# A nanobody interface with a DUF2591 protein

The starting design is a nanobody modelled against a DUF2591 domain-containing protein from Enterobacterales, which it meets with all three binding loops (CDR1 to CDR3) and part of its framework.

Target sequence: MKVKTSELSGVQLDVAVALALEMTGGDLRVRGGYGCSYYNGSGLKTFSPSTDWSQCGNLIEAEGIEFKWVSDATLEAHSYLHDPHYCYGLTHQEAACRLIVASKLGDEVDIPDELMEVGE

Starting nanobody: QVQLQESGGGLVQAGGSLRLSCAASGFTYSNLGTGWYRQAPGKEREFVAWIHPGGRTKYADSVKGRFTISRDNAKNTVYLQMNSLKPEDTAVYYCARLDIDGYDPLEYWGQGTQVTVSS

A model of the two together, with the target as the first chain:
């Protein structure tokens, strides 16, 4: 299913980041109400960079992401390591994750149906 | 020409409710959200609430649980439902909208609507 990168949030944004980082194959899965998970060799681990500072922080460092508040409620994310992508979000994690997805997968993402969130 | 027009202000007793509206026209660029600020006499303008194009919201701590921001995209209008009003909510309420105009985010402001909460 194709979704605009600028509209991704929550679990769908987490899945899109996993796809952008090539975390694909049999190890990536989505569970209704529990989010995106991947296998780390000893068990499934939650992958939630769009809401988890510790996961997002490693990505911010690796991708050279900078931020600017453009209003009291909106952050702009940009990276000197990527082409002229500017992405926006309510939180640092949301804006950063959208930037990573846009820079690697573009302005639309094709999310496999088996990775779409269910139980909504 | 771009315009934000607030309405719905007035005088209300403490504990009462009001619903503010902000109608947008003339905007042709990418919308990054619309929201509300307020300014009481002798005080700085303060953030109240914001709604992003995808529907996510943000509220100032002083209004959480009492105010609700919503939108009607067909009417290009954003609403602020204000419940359990207190005298300290008395202020001029301004609608604000953030758009990307070419390459830069720009803020646009309405003229304001007065809300007065009597004790």
């Amino acid at each position: 299913m194709k979704v605009k990168t600028s509209e991704l949030s929550g679990v769908q944004l987490d899945v899109a980041v996993a796809l952008a980082l090539e975390m694909t194959g049999g190890d990536l899965r989505v569970r209704g109400g529990y989010g995106c998970s991947y296998y780390n060799g000893s068990g499934l681990k939650t992958f939630s960079p769009s809401t988890d500072w510790s996961q997002c922080g490693n990505l911010i460092e690796a991708e050279g992401i900078e931020f600017k508040w453009v209003s009291d409620a909106t952050l702009e994310a940009h990276s000197y390591l990527h082409d002229p992508h500017y992405c926006y979000g309510l939180t640092h994690q949301e804006a950063a994750c959208r930037l990573i997805v846009a820079s690697k997968l573009g302005d639309e993402v094709d999310i496999p149906d088996e990775l779409m969130e269910v139980g909504e | 020409q771009v315009q934000l027009q607030e309405s719905g202000g007035g005088l209300v007793q403490a504990g009462g409710s009001l619903r503010l509206s902000c109608a947008a026209s003339g905007f042709t660029y990418s919308n990054l959200g619309t929201g509300w600020y307020r300014q009481a006499p002798g005080k700085e303008r303060e953030f109240v609430a914001w709604i992003h194009p995808g529907g996510r919201t943000k509220y100032a701590d002083s209004v959480k649980g009492r105010f609700t921001i919503s939108r009607d995209n067909a009417k290009n209008t954003v609403y602020l439902q204000m419940n359990s009003l207190k005298p300290e909510d008395t202020a001029v309420y301004y609608c604000a909208r953030l758009d990307i105009d070419g390459y830069d985010p720009l803020e646009y402001w309405g003229q304001g609507t007065q809300v007065t909460v009597s004790s």

Numbering runs sequentially along each chain and follows no antibody scheme. The binder's CDR2 lies against target Ala73, Thr74, Leu90 and Glu94. CDR1 and CDR3 share the target's Tyr88, with CDR3 also covering Val70 and Thr74, while framework residues Tyr37 and Phe47 meet the target loop at Asp72.

All structures and binding effects here, however believable, are computed and have not been measured. Each round mutates the best design so far, called the reference, and is compared with it.

## CDR1, CDR3 and the CDR2 face

What comes of isoleucine in place of Leu32, which rests on target Tyr88, together with arginine in place of Glu107, which grazes target Ser71? The pair is predicted to bind far worse. No reliable pose emerges, so contacts cannot explain the loss, and neither mutation can be singled out.

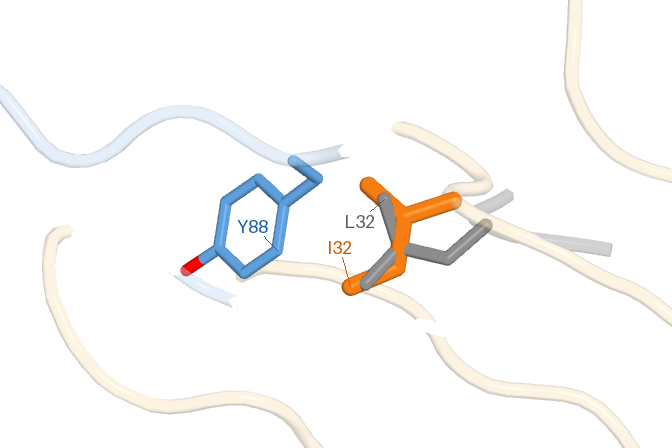
Isoleucine in place of Leu32 beside target Tyr88, with the old side chain gray, the new one orange and the target's residues blue. In every panel, a dashed line is a polar contact in that particular model; a bond that most other predictions lack is treated as absent in the text.

The binder's Lys58 hydrogen-bonds to the backbone of target Asp72 and lies against Ala73 and Leu90. How does tyrosine fare in its place? It is predicted to weaken binding greatly, and the complex cannot be modelled with confidence. A rigid ring may be unable to reproduce the flexible lysine's reach to that backbone.

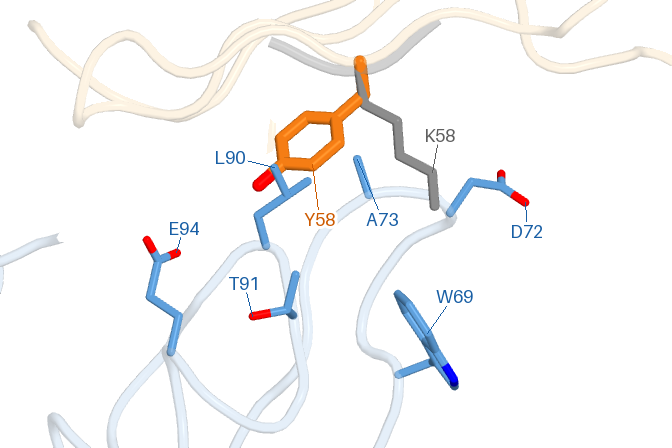
Tyrosine in place of Lys58, overlaid on the reference pose near target Asp72, Ala73 and Leu90.

What about tyrosine in place of His52, which hydrogen-bonds to the backbone of target Ala73 and touches Thr74 and Leu90? This variant underperforms badly in silico. Its placement is uncertain, but the larger ring may simply lack room.

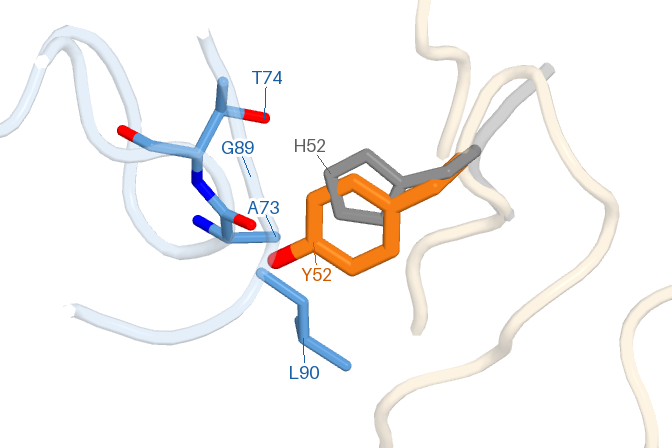
Tyrosine in place of His52, overlaid on the reference pose near target Ala73, Thr74 and Leu90.

And aspartate in place of the same His52? It is predicted to bind better and becomes the reference. Asp52 forms a salt bridge with target Arg98, which probably outweighs the like charge of nearby Glu94. Elsewhere on the binder, Arg56 trades target Leu90 for Ser9, and Lys58 loses its contacts with target Asp72 and Leu90.

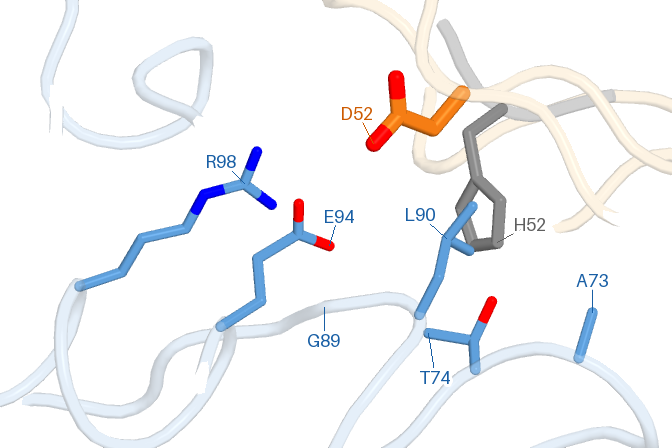
Aspartate in place of His52, with target Leu90, Glu94 and Arg98.

## Around target Val70 to Thr74

In this reference, the binder's Leu98 sits against target Thr74. What does isoleucine do in its place? The mutation is predicted to be deleterious. Ile98 touches target Ser71 instead, and binder Arg56 ends up near the like-charged target Arg98. Branching closer to the backbone may shift how the nanobody sits.

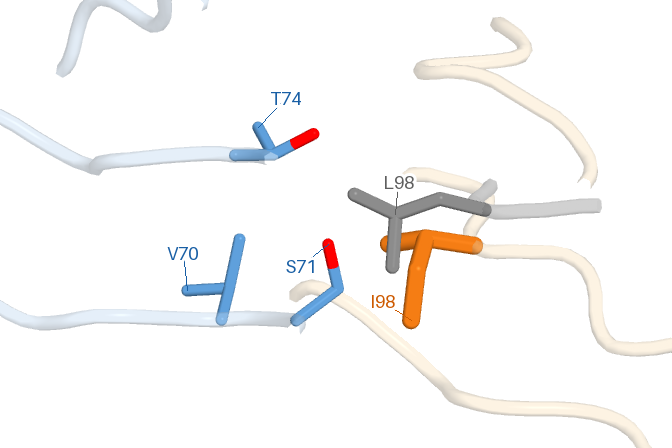
Isoleucine in place of Leu98, with target Val70, Ser71 and Thr74.

How does the design respond to glutamine in place of Lys58, now touching target Ala73, plus methionine in place of Pro105, which contacts target Val70 and Tyr88? Together they are predicted to impair binding severely. Without a trustworthy pose, the cause and each mutation's share remain open.

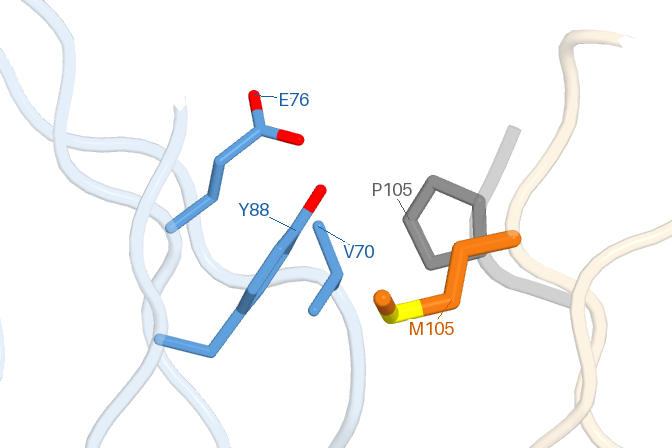
Methionine in place of Pro105, overlaid on the reference pose near target Val70, Glu76 and Tyr88.

## CDR2 between target Ser9 and Glu94

The binder's Arg56 touches target Ser9 and forms a salt bridge with Glu94. What happens with serine in its place? It is predicted to strengthen binding greatly and is carried forward. Ser56 hydrogen-bonds to target Glu94 and lies against Leu90. In addition, binder Trp50 reaches target Leu90, the backbone of binder Gly54 bonds to target Ser9, and binder Lys58 regains its bond to target Asp72. A small side chain plausibly lets the whole loop settle closer, which could be worth more than one salt bridge.

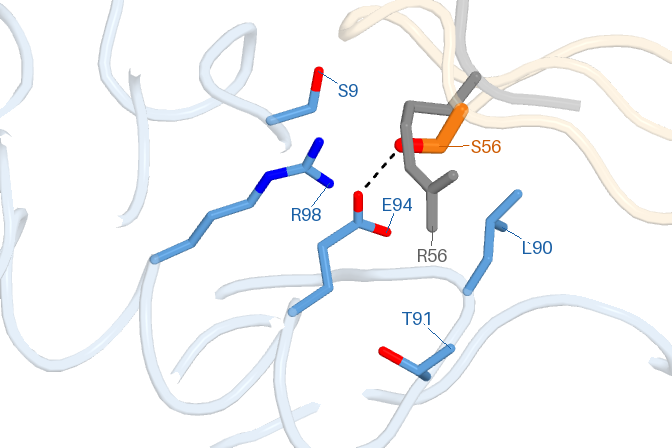
Serine in place of Arg56, with target Ser9, Leu90 and Glu94.

What follows from methionine in place of Leu32, on target Tyr88, combined with arginine in place of Ser56, on target Leu90 and Glu94? The variant is predicted to bind far worse. Met32 still touches Tyr88 and Arg56 resumes its contacts with Ser9 and Glu94, but binder Trp50, Gly54 and Pro105 lose target Leu90, Ser9 and Tyr88 respectively. The preceding round makes arginine the likely cause, although methionine may contribute.

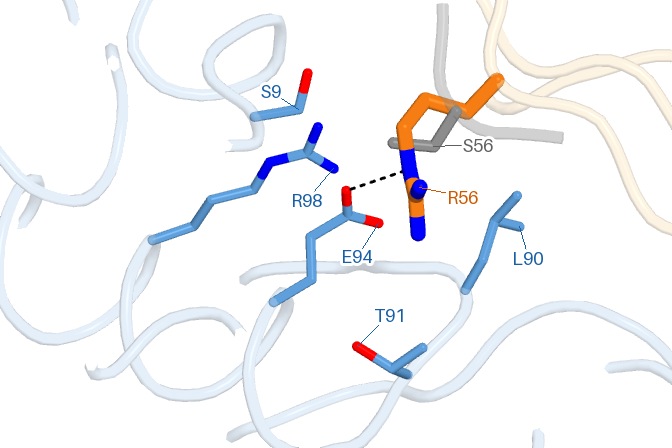
Arginine in place of Ser56, with target Ser9, Leu90 and Glu94.

The binder's Gly54 bonds to target Ser9 through its backbone, while Glu107 only brushes target Ser71. What if histidine takes the place of Gly54 and glutamine that of Glu107? The combination is predicted to be strongly deleterious. Gln107 stays peripheral, and His54 bonds to the backbone of target Ser6 and touches Glu7. However, binder Trp50 loses target Leu90, Asp52 loses its salt bridge and Ser56 its hydrogen bond, suggesting that bulk at position 54 displaces CDR2.

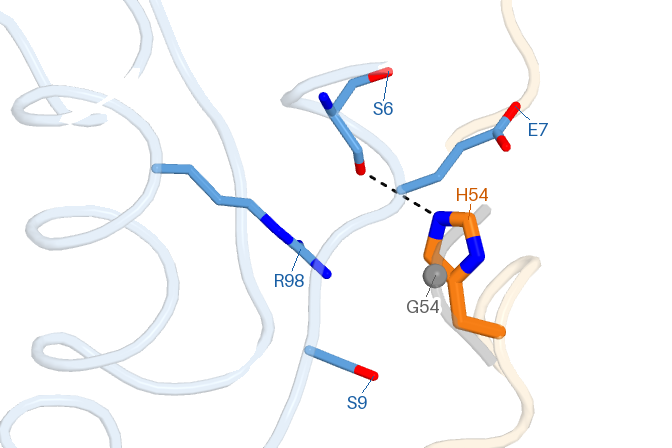
Histidine in place of Gly54, with target Ser6, Glu7 and Ser9.

## The surface around target Tyr88 and Leu90

What is the effect of glutamine in place of Ile100, which rests on target Tyr88, with leucine in place of Pro105, which spans target Val70 and Tyr88? The pair outperforms the reference in silico, and both mutations are kept. Each new residue has the same partners as the old, so the contacts alone do not explain the gain. Leucine may fill the surface better, or glutamine may suit a partly exposed site, but their effects are not separated.

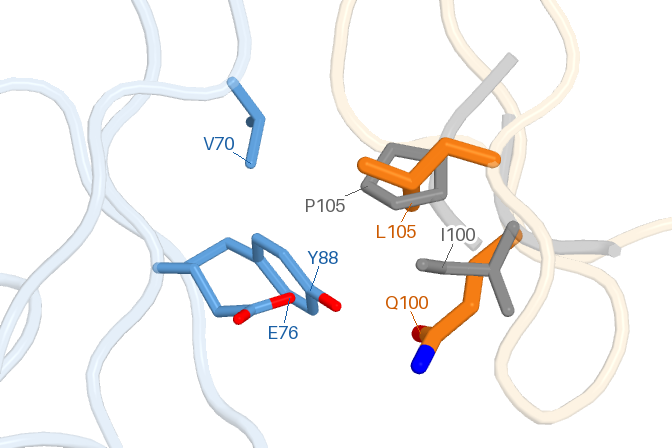
Leucine in place of Pro105 and glutamine in place of Ile100, with target Val70, Glu76 and Tyr88.

The binder's Trp50 covers target Ala73 and Leu90. How does leucine do in its place? It is predicted to weaken binding. Leu50 keeps both partners, but binder Lys58 loses its bond to the backbone of target Asp72. The broad indole ring probably offers more packing surface and may help position the lysine.

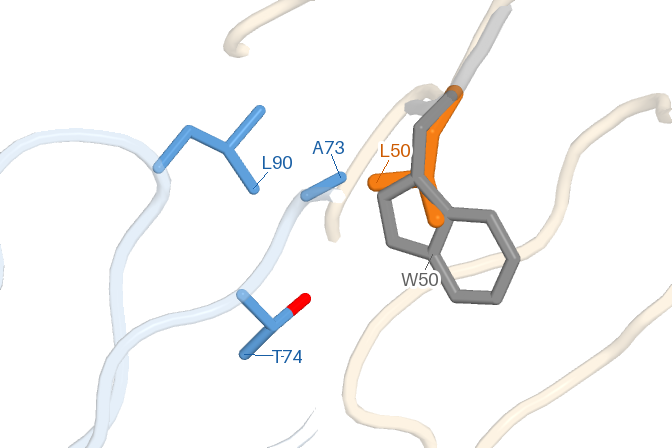
Leucine in place of Trp50, with target Ala73, Thr74 and Leu90.

## The CDR2 turn and neighbouring CDR1

What results from tyrosine in place of Pro53, which skims target Ser6 and Glu7, along with asparagine in place of Gly54, the partner of target Ser9? Predicted binding is far worse, and no dependable pose is obtained. Proline and glycine often shape tight turns, so replacing both may distort the loop.

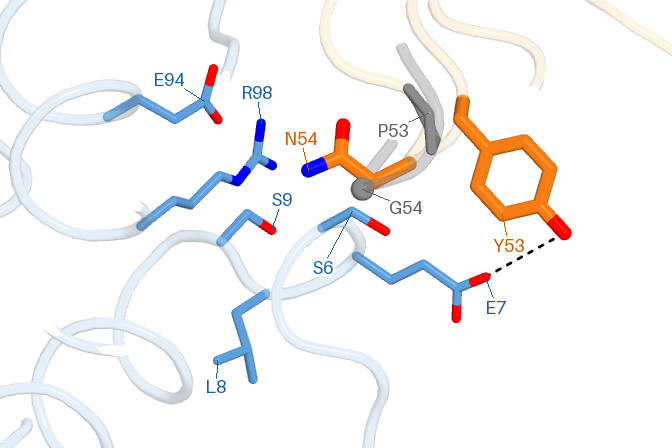
Asparagine in place of Gly54 and tyrosine in place of Pro53, with target Ser6, Glu7 and Ser9.

The binder's Asp52 touches target Leu90 and pairs with Arg98, close to Glu94. What does glutamine do in its place? It is predicted to impair binding greatly. Gln52 contacts target Gly89 and Leu90 and makes a hydrogen bond to Arg98 instead of a salt bridge. Binder Tyr103 gains target Pro84, while binder Trp50 loses Leu90. Relieving the repulsion from Glu94 apparently cannot make up for a longer side chain and a lost charge pair.

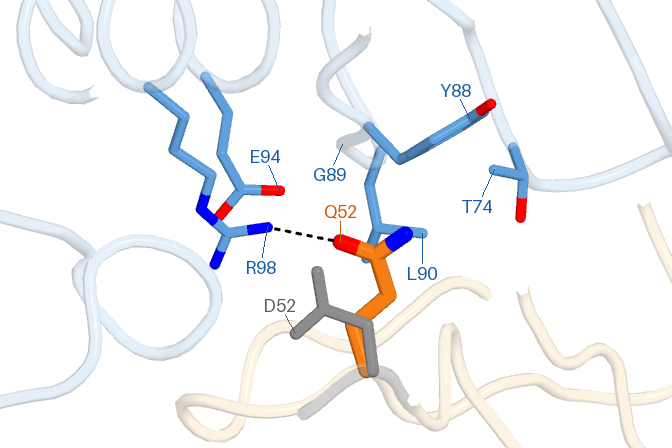
Glutamine in place of Asp52, with target Gly89, Leu90, Glu94 and Arg98.

What about glutamine in place of Thr34, which has no consistent contact with the target? The mutation is predicted to be roughly neutral, and the reference stays as it is. Gln34 finds no steady partner either, which likely explains why little changes.

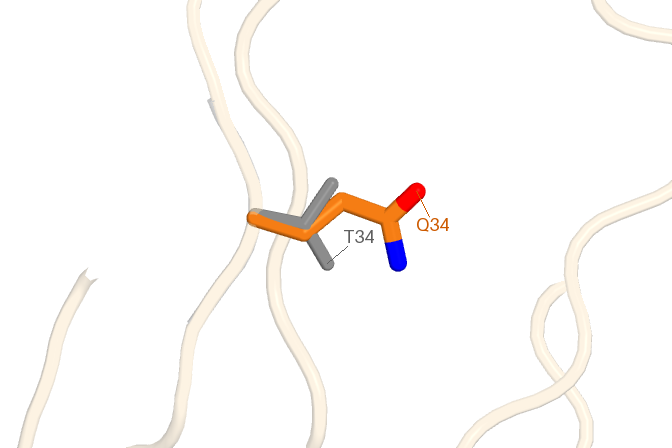
Glutamine in place of Thr34, with no target residue near enough to be drawn.

How does alanine fare in place of Ser56, which lies on target Leu90 and bonds to Glu94? It underperforms in silico. Ala56 keeps the Leu90 contact but has no hydroxyl for Glu94, so serine's hydrogen bond seems to matter as well as its size.

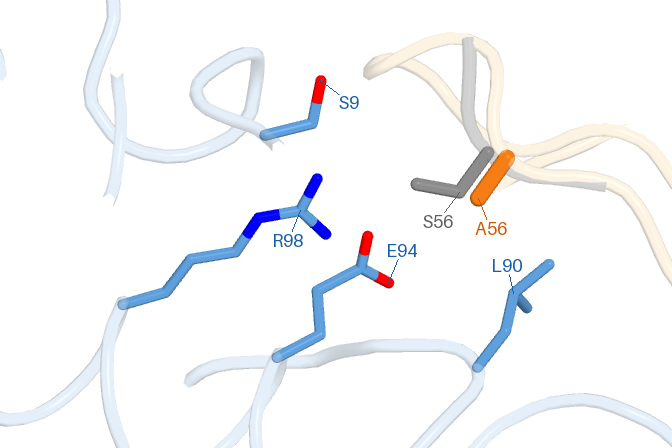
Alanine in place of Ser56, with target Leu90 and Glu94.

What happens with arginine in place of Gly54, whose backbone bonds to target Ser9? This single mutation is predicted to weaken binding sharply. Arg54 touches and hydrogen-bonds to Ser9, but brings a positive charge near target Arg98. Binder Trp50, Asp52 and Ser56 lose the same interactions as in the histidine variant, which points to bulk as a shared problem, perhaps compounded here by repulsion.

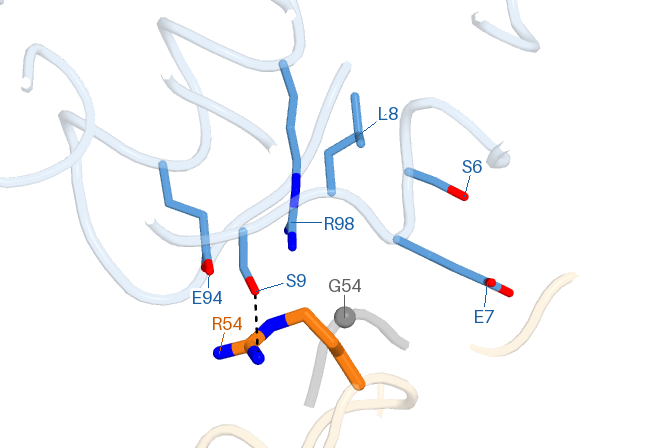
Arginine in place of Gly54, with target Ser9, Glu94 and Arg98.

And glutamate in place of Asp52, the residue that touches target Leu90 and pairs with Arg98? It is predicted to bind worse. Glu52 keeps both interactions and remains near target Glu94, so the contacts leave the decline unexplained. Its extra methylene may make the fit less comfortable.

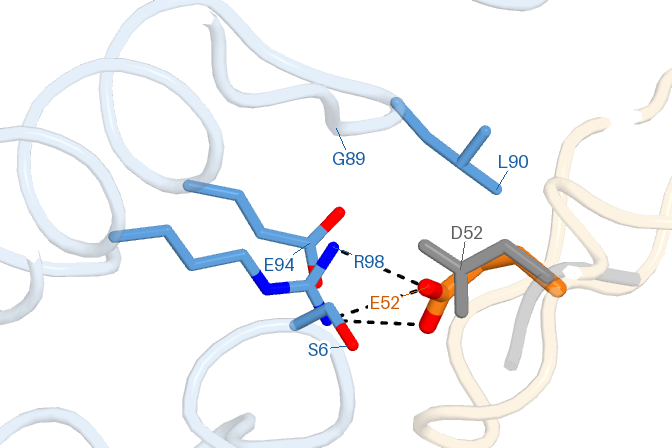
Glutamate in place of Asp52, with target Leu90, Glu94 and Arg98.

## The whole interface

The best design of the series has aspartate in place of His52, serine in place of Arg56, glutamine in place of Ile100 and leucine in place of Pro105. It is predicted to bind far better than the start, with a confidently modelled interface.

Final nanobody: QVQLQESGGGLVQAGGSLRLSCAASGFTYSNLGTGWYRQAPGKEREFVAWIDPGGSTKYADSVKGRFTISRDNAKNTVYLQMNSLKPEDTAVYYCARLDQDGYDLLEYWGQGTQVTVSS

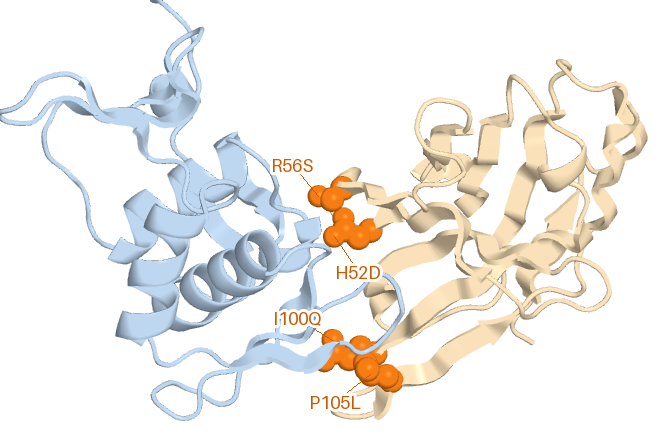
The final complex, with the target pale blue, the binder pale orange and the side chains that differ from the start as orange spheres.

Against this target, the predictions favor a compact CDR2. That means a short acidic side chain at binder position 52 for target Arg98, glycine at 54 beside target Ser9, and a small hydrogen-bond donor at 56 for target Glu94. They also favor keeping the broad Trp50 over target Ala73 and Leu90, and Lys58 within reach of the backbone of target Asp72.

Over target Val70 and Tyr88, the preferred binder combination is Leu32, Gln100 and Leu105, though none is varied alone, and leucine is preferred to isoleucine at 98 beside target Thr74. The binder's aromatic Tyr37 and Phe47 meet target Asp72, and its Tyr103 meets target Tyr86, but their importance is untested.

The predictions argue against bulk in the CDR2 turn, arginine at 54 or 56, and a longer or uncharged replacement for Asp52. A new contact appears to be worth little here if it costs the neighbouring residues theirs.